The target is a bacterial T/G mismatch-specific endonuclease: MQNVLSKNNKAEILIRKSIFRLGIRYRLHDNRLPGCPDIVIPKHKTVIFINGCLWHGHNCKRGAIPKTNIKYWTEKIKRNKERDFENIMDLFLLNWRVITIWECSFRGLGKDNINILASECYRFLISGERYLELDSSFKSLIYKAKSP

The starting antibody Fv, with its heavy chain (HC) and light chain (LC) each numbered sequentially, is: VH: DVQLQESGPSLVKPSQTLSLTCSVTGDSFSKKAWSWIRKFPGNRLEYMGYVYNSRNKGYNPSLKSRISITRDTSKNQYYLDLNSVTTEDTATYYCANFSRSYWGQGTLVTVSA VL: DIVLTQSPATLSVTPGNSVSLSCRASQSVDFFLHWYQQKSHESPRLLIKYADTLHSGIPSRFRGRGRGTRFRLSINSVETEDFGMYFCQQNFQLPLTFGGGTKLEIK

Predicted starting complex, target first:
């Protein structure tokens, strides 16, 4: 648990630094907004959630429920997914745009590859799109884009 | 247990203001959006608007000049005011919290001379 | 505004049979399309959220599919309690909009 949280914090910091290098100003952990988003970009009316795949019940390999204490984890994850749903619905009602960055999209990526992930967030910010979800399928696209 | 209950007149004359109250029990208003929806004869549903806090409200553009949604946190109530009603405003009015799927039972308001 | 078009308008079914209802959006709503049931004299009841996720307490005979502009709600082995109106609803773009509804009635 502690090591997972520490890695997410480090990745979050790298993502924030990459966004800042692209000229994007942001606020952190605004508790006045539904879900207290990790990153808030008021100029583009956009919030970013950086989600651990287990904790938020992502349907990837990393989101698989641990076999020990399975009843506890099943109930906890169910409640977290309901809360995530409620928060995103409220954010859309308040006319916010939402980016969800799943752990599986950035885990194992070096600094240069995280810059590519941050560039995709930037593309979203200057677009008319309302929702962006980055997961392991995006990481696969990064590797394909680097192929000559 | 969260409960929402609409209250107000069932009959309103054309050109008057339709005013409804939603009383909320079992939950707090903090950091939640509270909405009004109406269902016309013929089963068409229309989203009317929401209030989140005193500075964060949103209205359906089709109603923007006629609608006001306000709240009173001390009474745990929020309100609908719809001005200059016509017979086309006859509907069942619901208060709701969409994200949590809380709905009032609905109140039929008839606009008739 | 995003227009949600539901079909058919009415669907007659014998209990025990399965049905499928359609909802088409005039532009993409991604997966932010939800399904509600409303029985006579009752409030709307959320069945499916995020196009395919069953709401807590809803029987597993209900299933949703779709993304973008085309969505379906399926009910396996319809029960007598399932008769009523069904609405799709999007919250991807303001204003929030509902479909015109499908009435599920006993054959």
């Amino acid at each position: 648990m502690q090591n997972v949280l520490s890695k997410n914090n480090k990745a979050e910091i790298l993502i924030r630094k990459s966004i800042f290098r692209l000229g994007i100003r942001y606020r952190l952990h605004d508790n006045r907004l539904p879900g207290c988003p990790d990153i808030v970009i008021p100029k583009h009316k956009t919030v970013i959630f950086i989600n651990g795949c287990l904790w938020h019940g992502h349907n990837c390999k990393r989101g698989a429920i641990p076999k020990t204490n399975i009843k506890y984890w099943t109930e906890k994850i169910k409640r977290n997914k309901e809360r995530d749903f409620e928060n995103i619905m409220d954010l859309f009602l308040l006319n916010w745009r939402v980016i969800t960055i799943w752990e599986c999209s950035f885990r194992g990526l070096g600094k240069d590859n995280i810059n590519i992930l941050a560039s995709e967030c930037y593309r979203f910010l200057i677009s008319g799109e309302r929702y962006l979800e980055l997961d392991s399928s995006f990481k696969s696209l990064i590797y394909k884009a680097k192929s000559p | 247990d969260v409960q929402l209950q609409e209250s107000g007149p069932s009959l309103v004359k054309p050109s008057q203001t339709l005013s409804l109250t939603c009383s909320v029990t079992g939950d707090s208003f903090s950091k939640k959006a509270w909405s009004w929806i109406r269902k016309f004869p013929g089963n068409r549903l229309e989203y009317m608007g929401y209030v989140y806090n005193s500075r964060n409200k949103g209205y359906n553009p089709s109603l923007k000049s006629r609608i006001s949604i306000t709240r009173d946190t001390s009474k745990n109530q929020y309100y609908l005011d719809l001005n200059s009603v016509t017979t086309e405003d006859t509907a069942t009015y619901y208060c709701a919290n969409f994200s949590r799927s809380y709905w009032g039972q609905g109140t039929l308001v008839t606009v008739s001379a | 505004d995003i227009v949600l078009t539901q079909s058919p308008a009415t669907l007659s079914v014998t209990p025990g049979n399965s049905v499928s209802l359609s909802c088409r959006a005039s532009q993409s709503v991604d997966f932010f399309l939800h399904w509600y049931q409303q029985k006579s004299h009752e409030s709307p009841r959320l069945l499916i959220k995020y196009a395919d996720t069953l709401h807590s307490g809803i029987p597993s005979r209900f299933r949703g599919r779709g993304r973008g502009t085309r969505f379906r709600l399926s009910i396996n082995s319809v029960e007598t309690e399932d008769f009523g109106m069904y609405f799709c609803q999007q919250n991807f773009q303001l204003p929030l909009t509902f479909g015109g509804g499908t009435k599920l009635e006993i054959k």

All structures and binding changes described here come from a computational model that evaluates predicted interfaces, not from measurement.

The first design pairs HC Y52R in CDR-H2 with LC F32G in CDR-L1, and is far less likely to bind, by the model. Originally, HC Y52 hydrogen-bonds to the backbone of target R32 and lies against P34 and L94, while LC F32 covers target I88, F92 and Y131. The mutant cannot be placed reliably on the target. Losing two aromatic anchors is a plausible cause, though their effects cannot be separated.

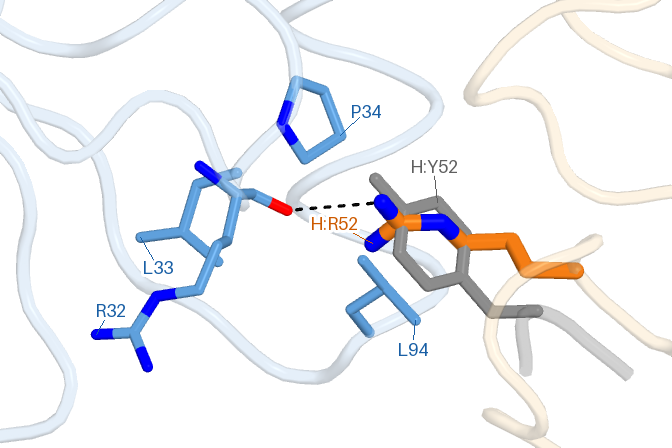
HC Y52R is shown near target R32, L33, P34 and L94, with the old side chain gray, the new one orange and target residues blue. Here and below, any dashes link polar atoms that lie close in one sampled model; the text counts only contacts that most of the models share.

LC N91S, in CDR-L3, is predicted to be helpful. Both asparagine and serine touch target M89, so the contact changes lie elsewhere. HC Y50 gains a hydrogen bond to the target L93 backbone, LC R67 pairs with target E133, and LC Q93 reaches target R130. Meanwhile, the salt bridge from LC K49 to target E82 disappears, as does some packing on target L93 and N95. The smaller serine may let the antibody settle differently. This becomes the working design.

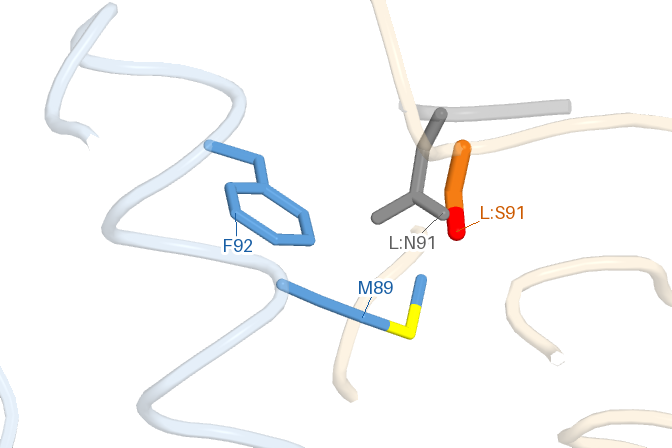
LC N91S is shown with target M89 and F92.

Combining HC S99D in CDR-H3 with LC F92Y in CDR-L3 is predicted to be very harmful. HC S99 hydrogen-bonds to target D90 and touches E86 and M89; aspartate loses these contacts and brings a negative charge close to E86. The new LC tyrosine hydrogen-bonds to the target R130 backbone but gives up the phenylalanine's packing on target F92 and Y131. Charge repulsion and lost aromatic contact could both contribute.

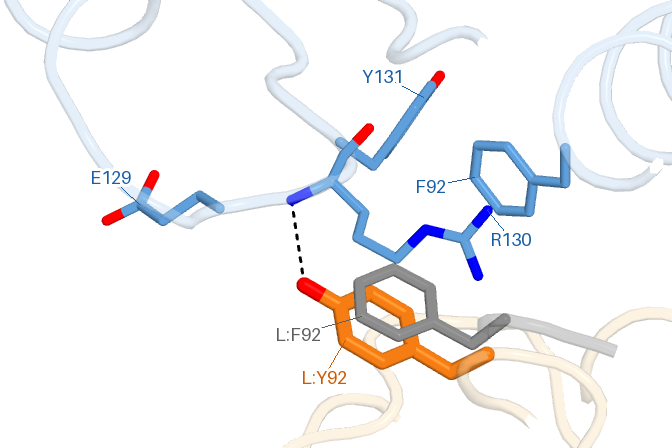
LC F92Y is shown with target F92, E129, R130 and Y131.

With HC F98Y in CDR-H3 and LC F32P, the antibody is much less likely to bind, by the model. HC F98 only grazes target M89, whereas LC F32 engages target I88, F92 and Y131. No dependable arrangement emerges for the mutant complex. Proline removes the aromatic ring and may distort CDR-L1, but the added HC hydroxyl could also play a part.

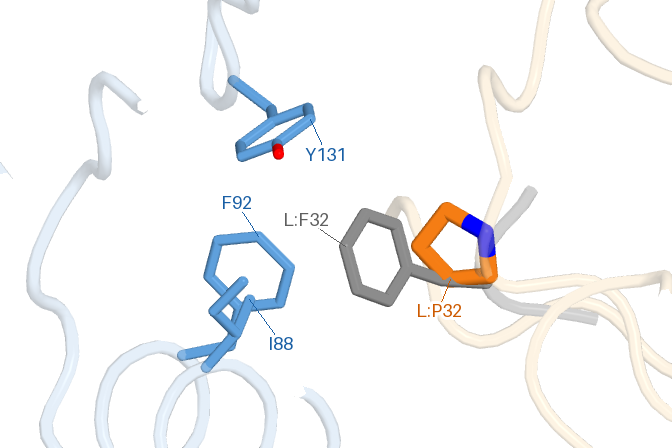
LC F32P is shown with target I88, F92 and Y131.

HC R100S, in CDR-H3, is predicted to be harmful. Arginine lies along target E86 and forms a salt bridge with it, while the short, neutral serine scarcely reaches that residue. This acidic part of the target helix appears to favor a long, positively charged partner.

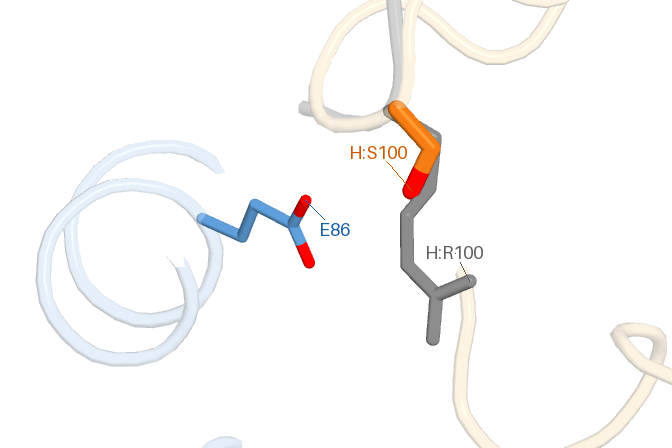
HC R100S is shown with target E86.

The model rates a design carrying LC F32I as less likely to bind. Isoleucine retains contact with target F92 but loses I88 and Y131. Some contacts form elsewhere, while others break, including the bridge from LC R67 to target E133. Hydrophobicity alone seems insufficient here, probably because a broad ring is needed to span all three target residues.

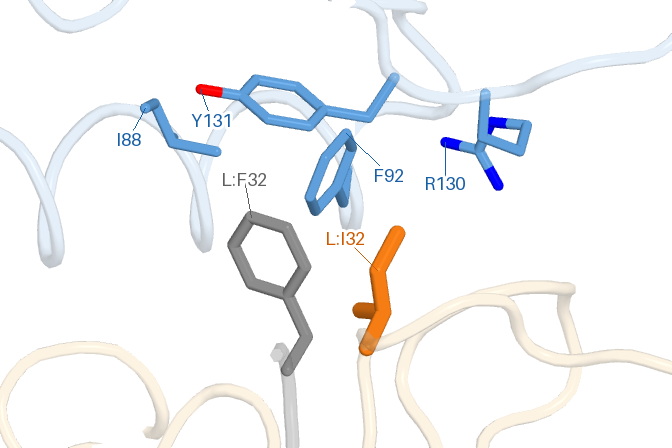
LC F32I is shown with target I88, F92, R130 and Y131.

HC R55G, in CDR-H2, is predicted to be harmless, though without benefit. Neither residue makes lasting contact with the target, which probably explains the tolerance. A hydrogen bond from LC Y50 to the target F85 backbone is lost at no evident cost. The working design keeps its arginine.

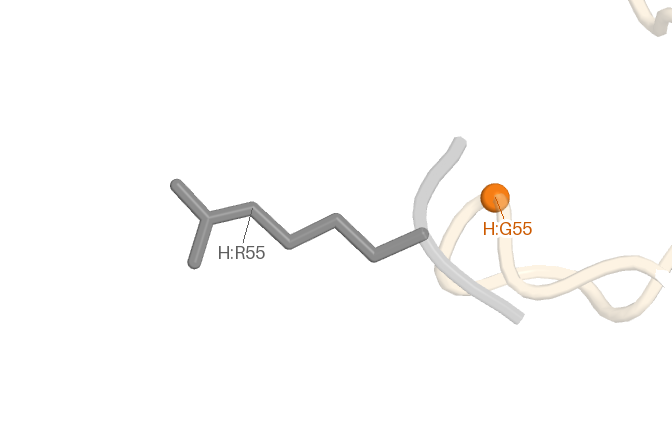
HC R55G is shown with the old binder superimposed on the new pose and no target residue close enough to draw.

LC Y50R, in CDR-L2, leaves the antibody about as likely to bind, by the model. Tyrosine rests on target F85 and M89 and hydrogen-bonds to the F85 backbone. Arginine keeps only the F85 packing and adds a salt bridge to target E133, but LC R67 loses its own bridge to that glutamate. One ion pair seems simply to replace another, and the mutation is not retained.

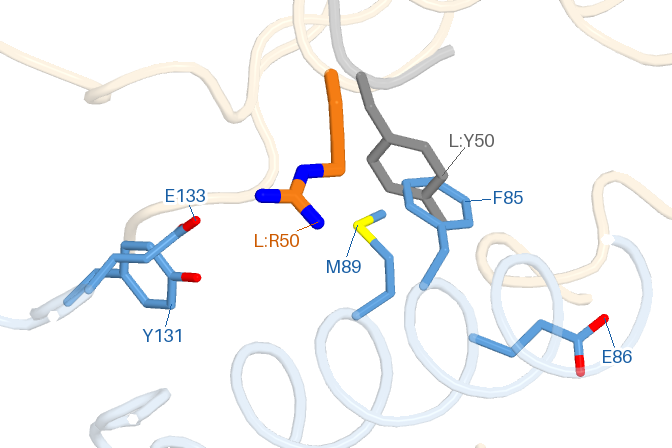
LC Y50R is shown with target F85, E86, M89, Y131 and E133.

Together, HC Y50W in CDR-H2 and LC Y50F are predicted to be harmful. The HC tryptophan preserves the tyrosine's packing on target L93 and L94 and its hydrogen bond to the L93 backbone. The LC phenylalanine stays on target F85 but loses M89 and, lacking a hydroxyl, the hydrogen bond. LC Y50R tolerates those same losses, so the bulkier tryptophan may be involved, although neither mutation is tested alone.

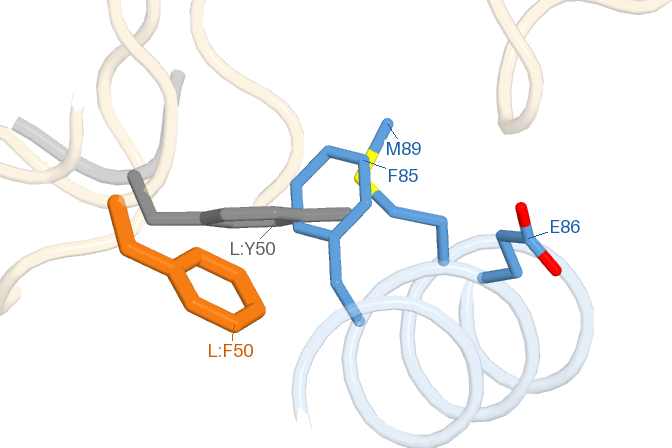
LC Y50F is shown with target F85, E86 and M89.

HC Y52K makes the antibody less likely to bind, by the model. In the working design the tyrosine packs against target L94, and lysine does too, although neighboring HC N56 loses contact with that leucine. The contacts explain little here. A flexible, charged side chain may cover the leucine less well than a ring, an interpretation also compatible with the design containing HC Y52R.

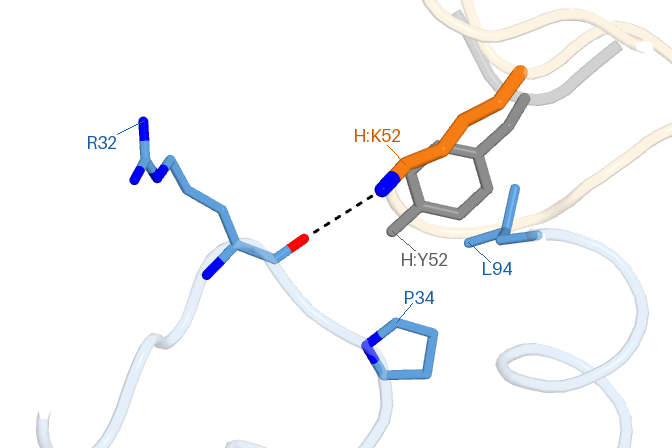
HC Y52K is shown with target R32, P34 and L94.

The prediction for LC F92D is that it is harmful. The backbone hydrogen bond to target R130 survives, but the side chain's packing on target F92, R130 and Y131 vanishes, and LC F32 slips off target I88. Aspartate forms no salt bridge with R130 in return. This site appears to value nonpolar coverage over a complementary charge.

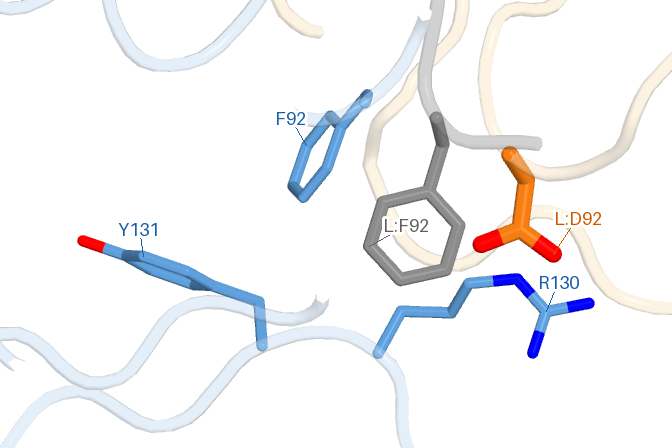
LC F92D is shown with target F92, R130 and Y131.

HC A33L, in CDR-H1, is predicted to be harmless but no more than that. Alanine only brushes target D90 and L93, whereas leucine presses against both and reaches L94. Losses elsewhere may offset this, since LC Y50 leaves target M89 and LC Q93 leaves target R130. The working design is unchanged.

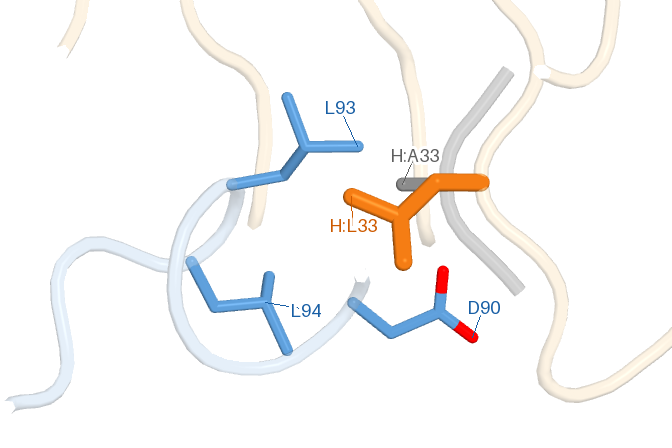
HC A33L is shown with target D90, L93 and L94.

A design with HC R100I and LC S91Y is far less likely to bind, by the model, which finds no convincing placement for it. Isoleucine cannot reproduce the arginine's salt bridge to target E86, and tyrosine may crowd the space where serine meets target M89. Both ideas fit the earlier single mutations at these positions, but the share of each is unknown.

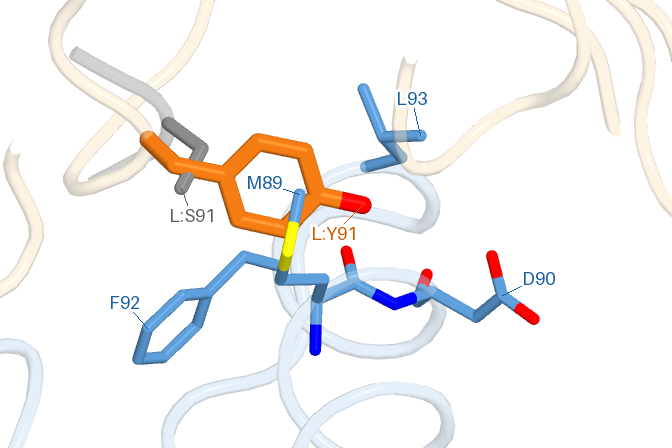
LC S91Y is shown superimposed on the earlier design's pose, with target M89, D90, F92 and L93.

LC Y50E is predicted to be essentially harmless. Glutamate keeps the packing on target F85 while losing the backbone hydrogen bond and the M89 contact. Nearby, LC H34 reaches target F85 and LC K49 regains its bridge to target E82, perhaps compensating. This position thus accepts either charge, but with no gain the tyrosine stays.

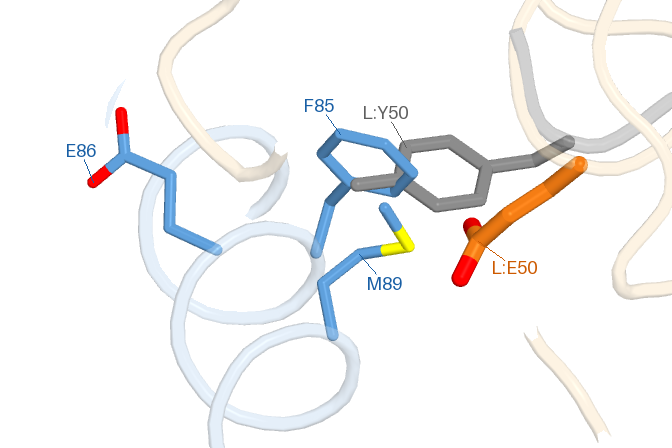
LC Y50E is shown with target F85, E86 and M89.

Introducing HC A33P with LC L94V in CDR-L3 is predicted to be helpful. Proline makes firm contact with target D90 and L93, which alanine hardly reaches. Valine retains the leucine's contact with target L93 and adds N95. HC Y47 also returns to target L93, although the hydrogen bond from HC Y50 and the bridge from LC R67 are among the contacts lost. A closer fit around target L93 may explain the gain, but neither mutation can be credited alone. Both enter the working design.

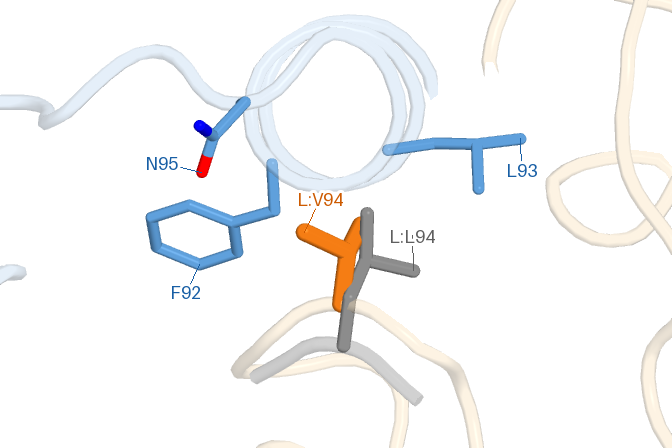
LC L94V is shown with target F92, L93 and N95.

The best design carries HC A33P, LC N91S and LC L94V. It has a confidently predicted interface and is far more likely to bind than the starting antibody, by the model.

Its sequence is: VH: DVQLQESGPSLVKPSQTLSLTCSVTGDSFSKKPWSWIRKFPGNRLEYMGYVYNSRNKGYNPSLKSRISITRDTSKNQYYLDLNSVTTEDTATYYCANFSRSYWGQGTLVTVSA VL: DIVLTQSPATLSVTPGNSVSLSCRASQSVDFFLHWYQQKSHESPRLLIKYADTLHSGIPSRFRGRGRGTRFRLSINSVETEDFGMYFCQQSFQVPLTFGGGTKLEIK

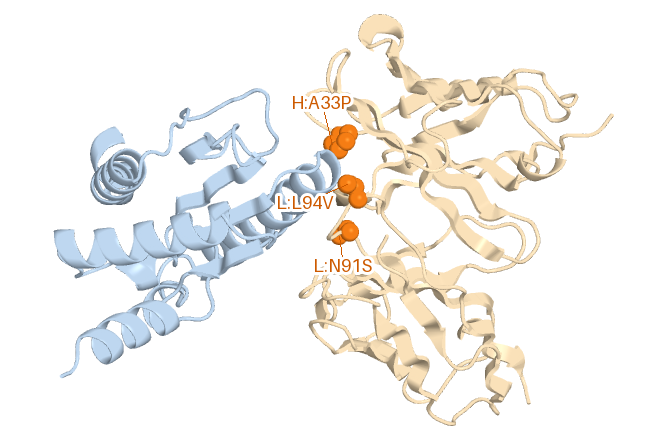
The final complex is shown with the target pale blue, the binder pale orange and side chains that differ from the start as orange spheres.

The predictions favor a binder that covers the nonpolar face of the target helix from F85 to L94 and extends to target R130 and Y131. Phenylalanines at LC 32 and LC 92 suit the patch around target F92 and Y131. Tyrosines at HC 50 and HC 52 cover target L93 and L94, with compact HC P33 and LC V94 also fitting against L93. The helix's acidic side favors arginine at HC 100, opposite target E86, and appears suited to a neutral hydrogen-bond donor at HC 99, opposite target D90. Small serine is preferred at LC 91, near target M89.

The predictions argue against replacing the rings at LC 32, LC 92 or HC 52 with the aliphatic or charged residues tried, and against removing the charge at HC 100. Paired mutations also suggest, less securely, avoiding an acid at HC 99 and bulk at LC 91. HC 55 and LC 50 tolerate change without predicted benefit, and extra contacts, as with HC A33L, do not by themselves ensure a gain.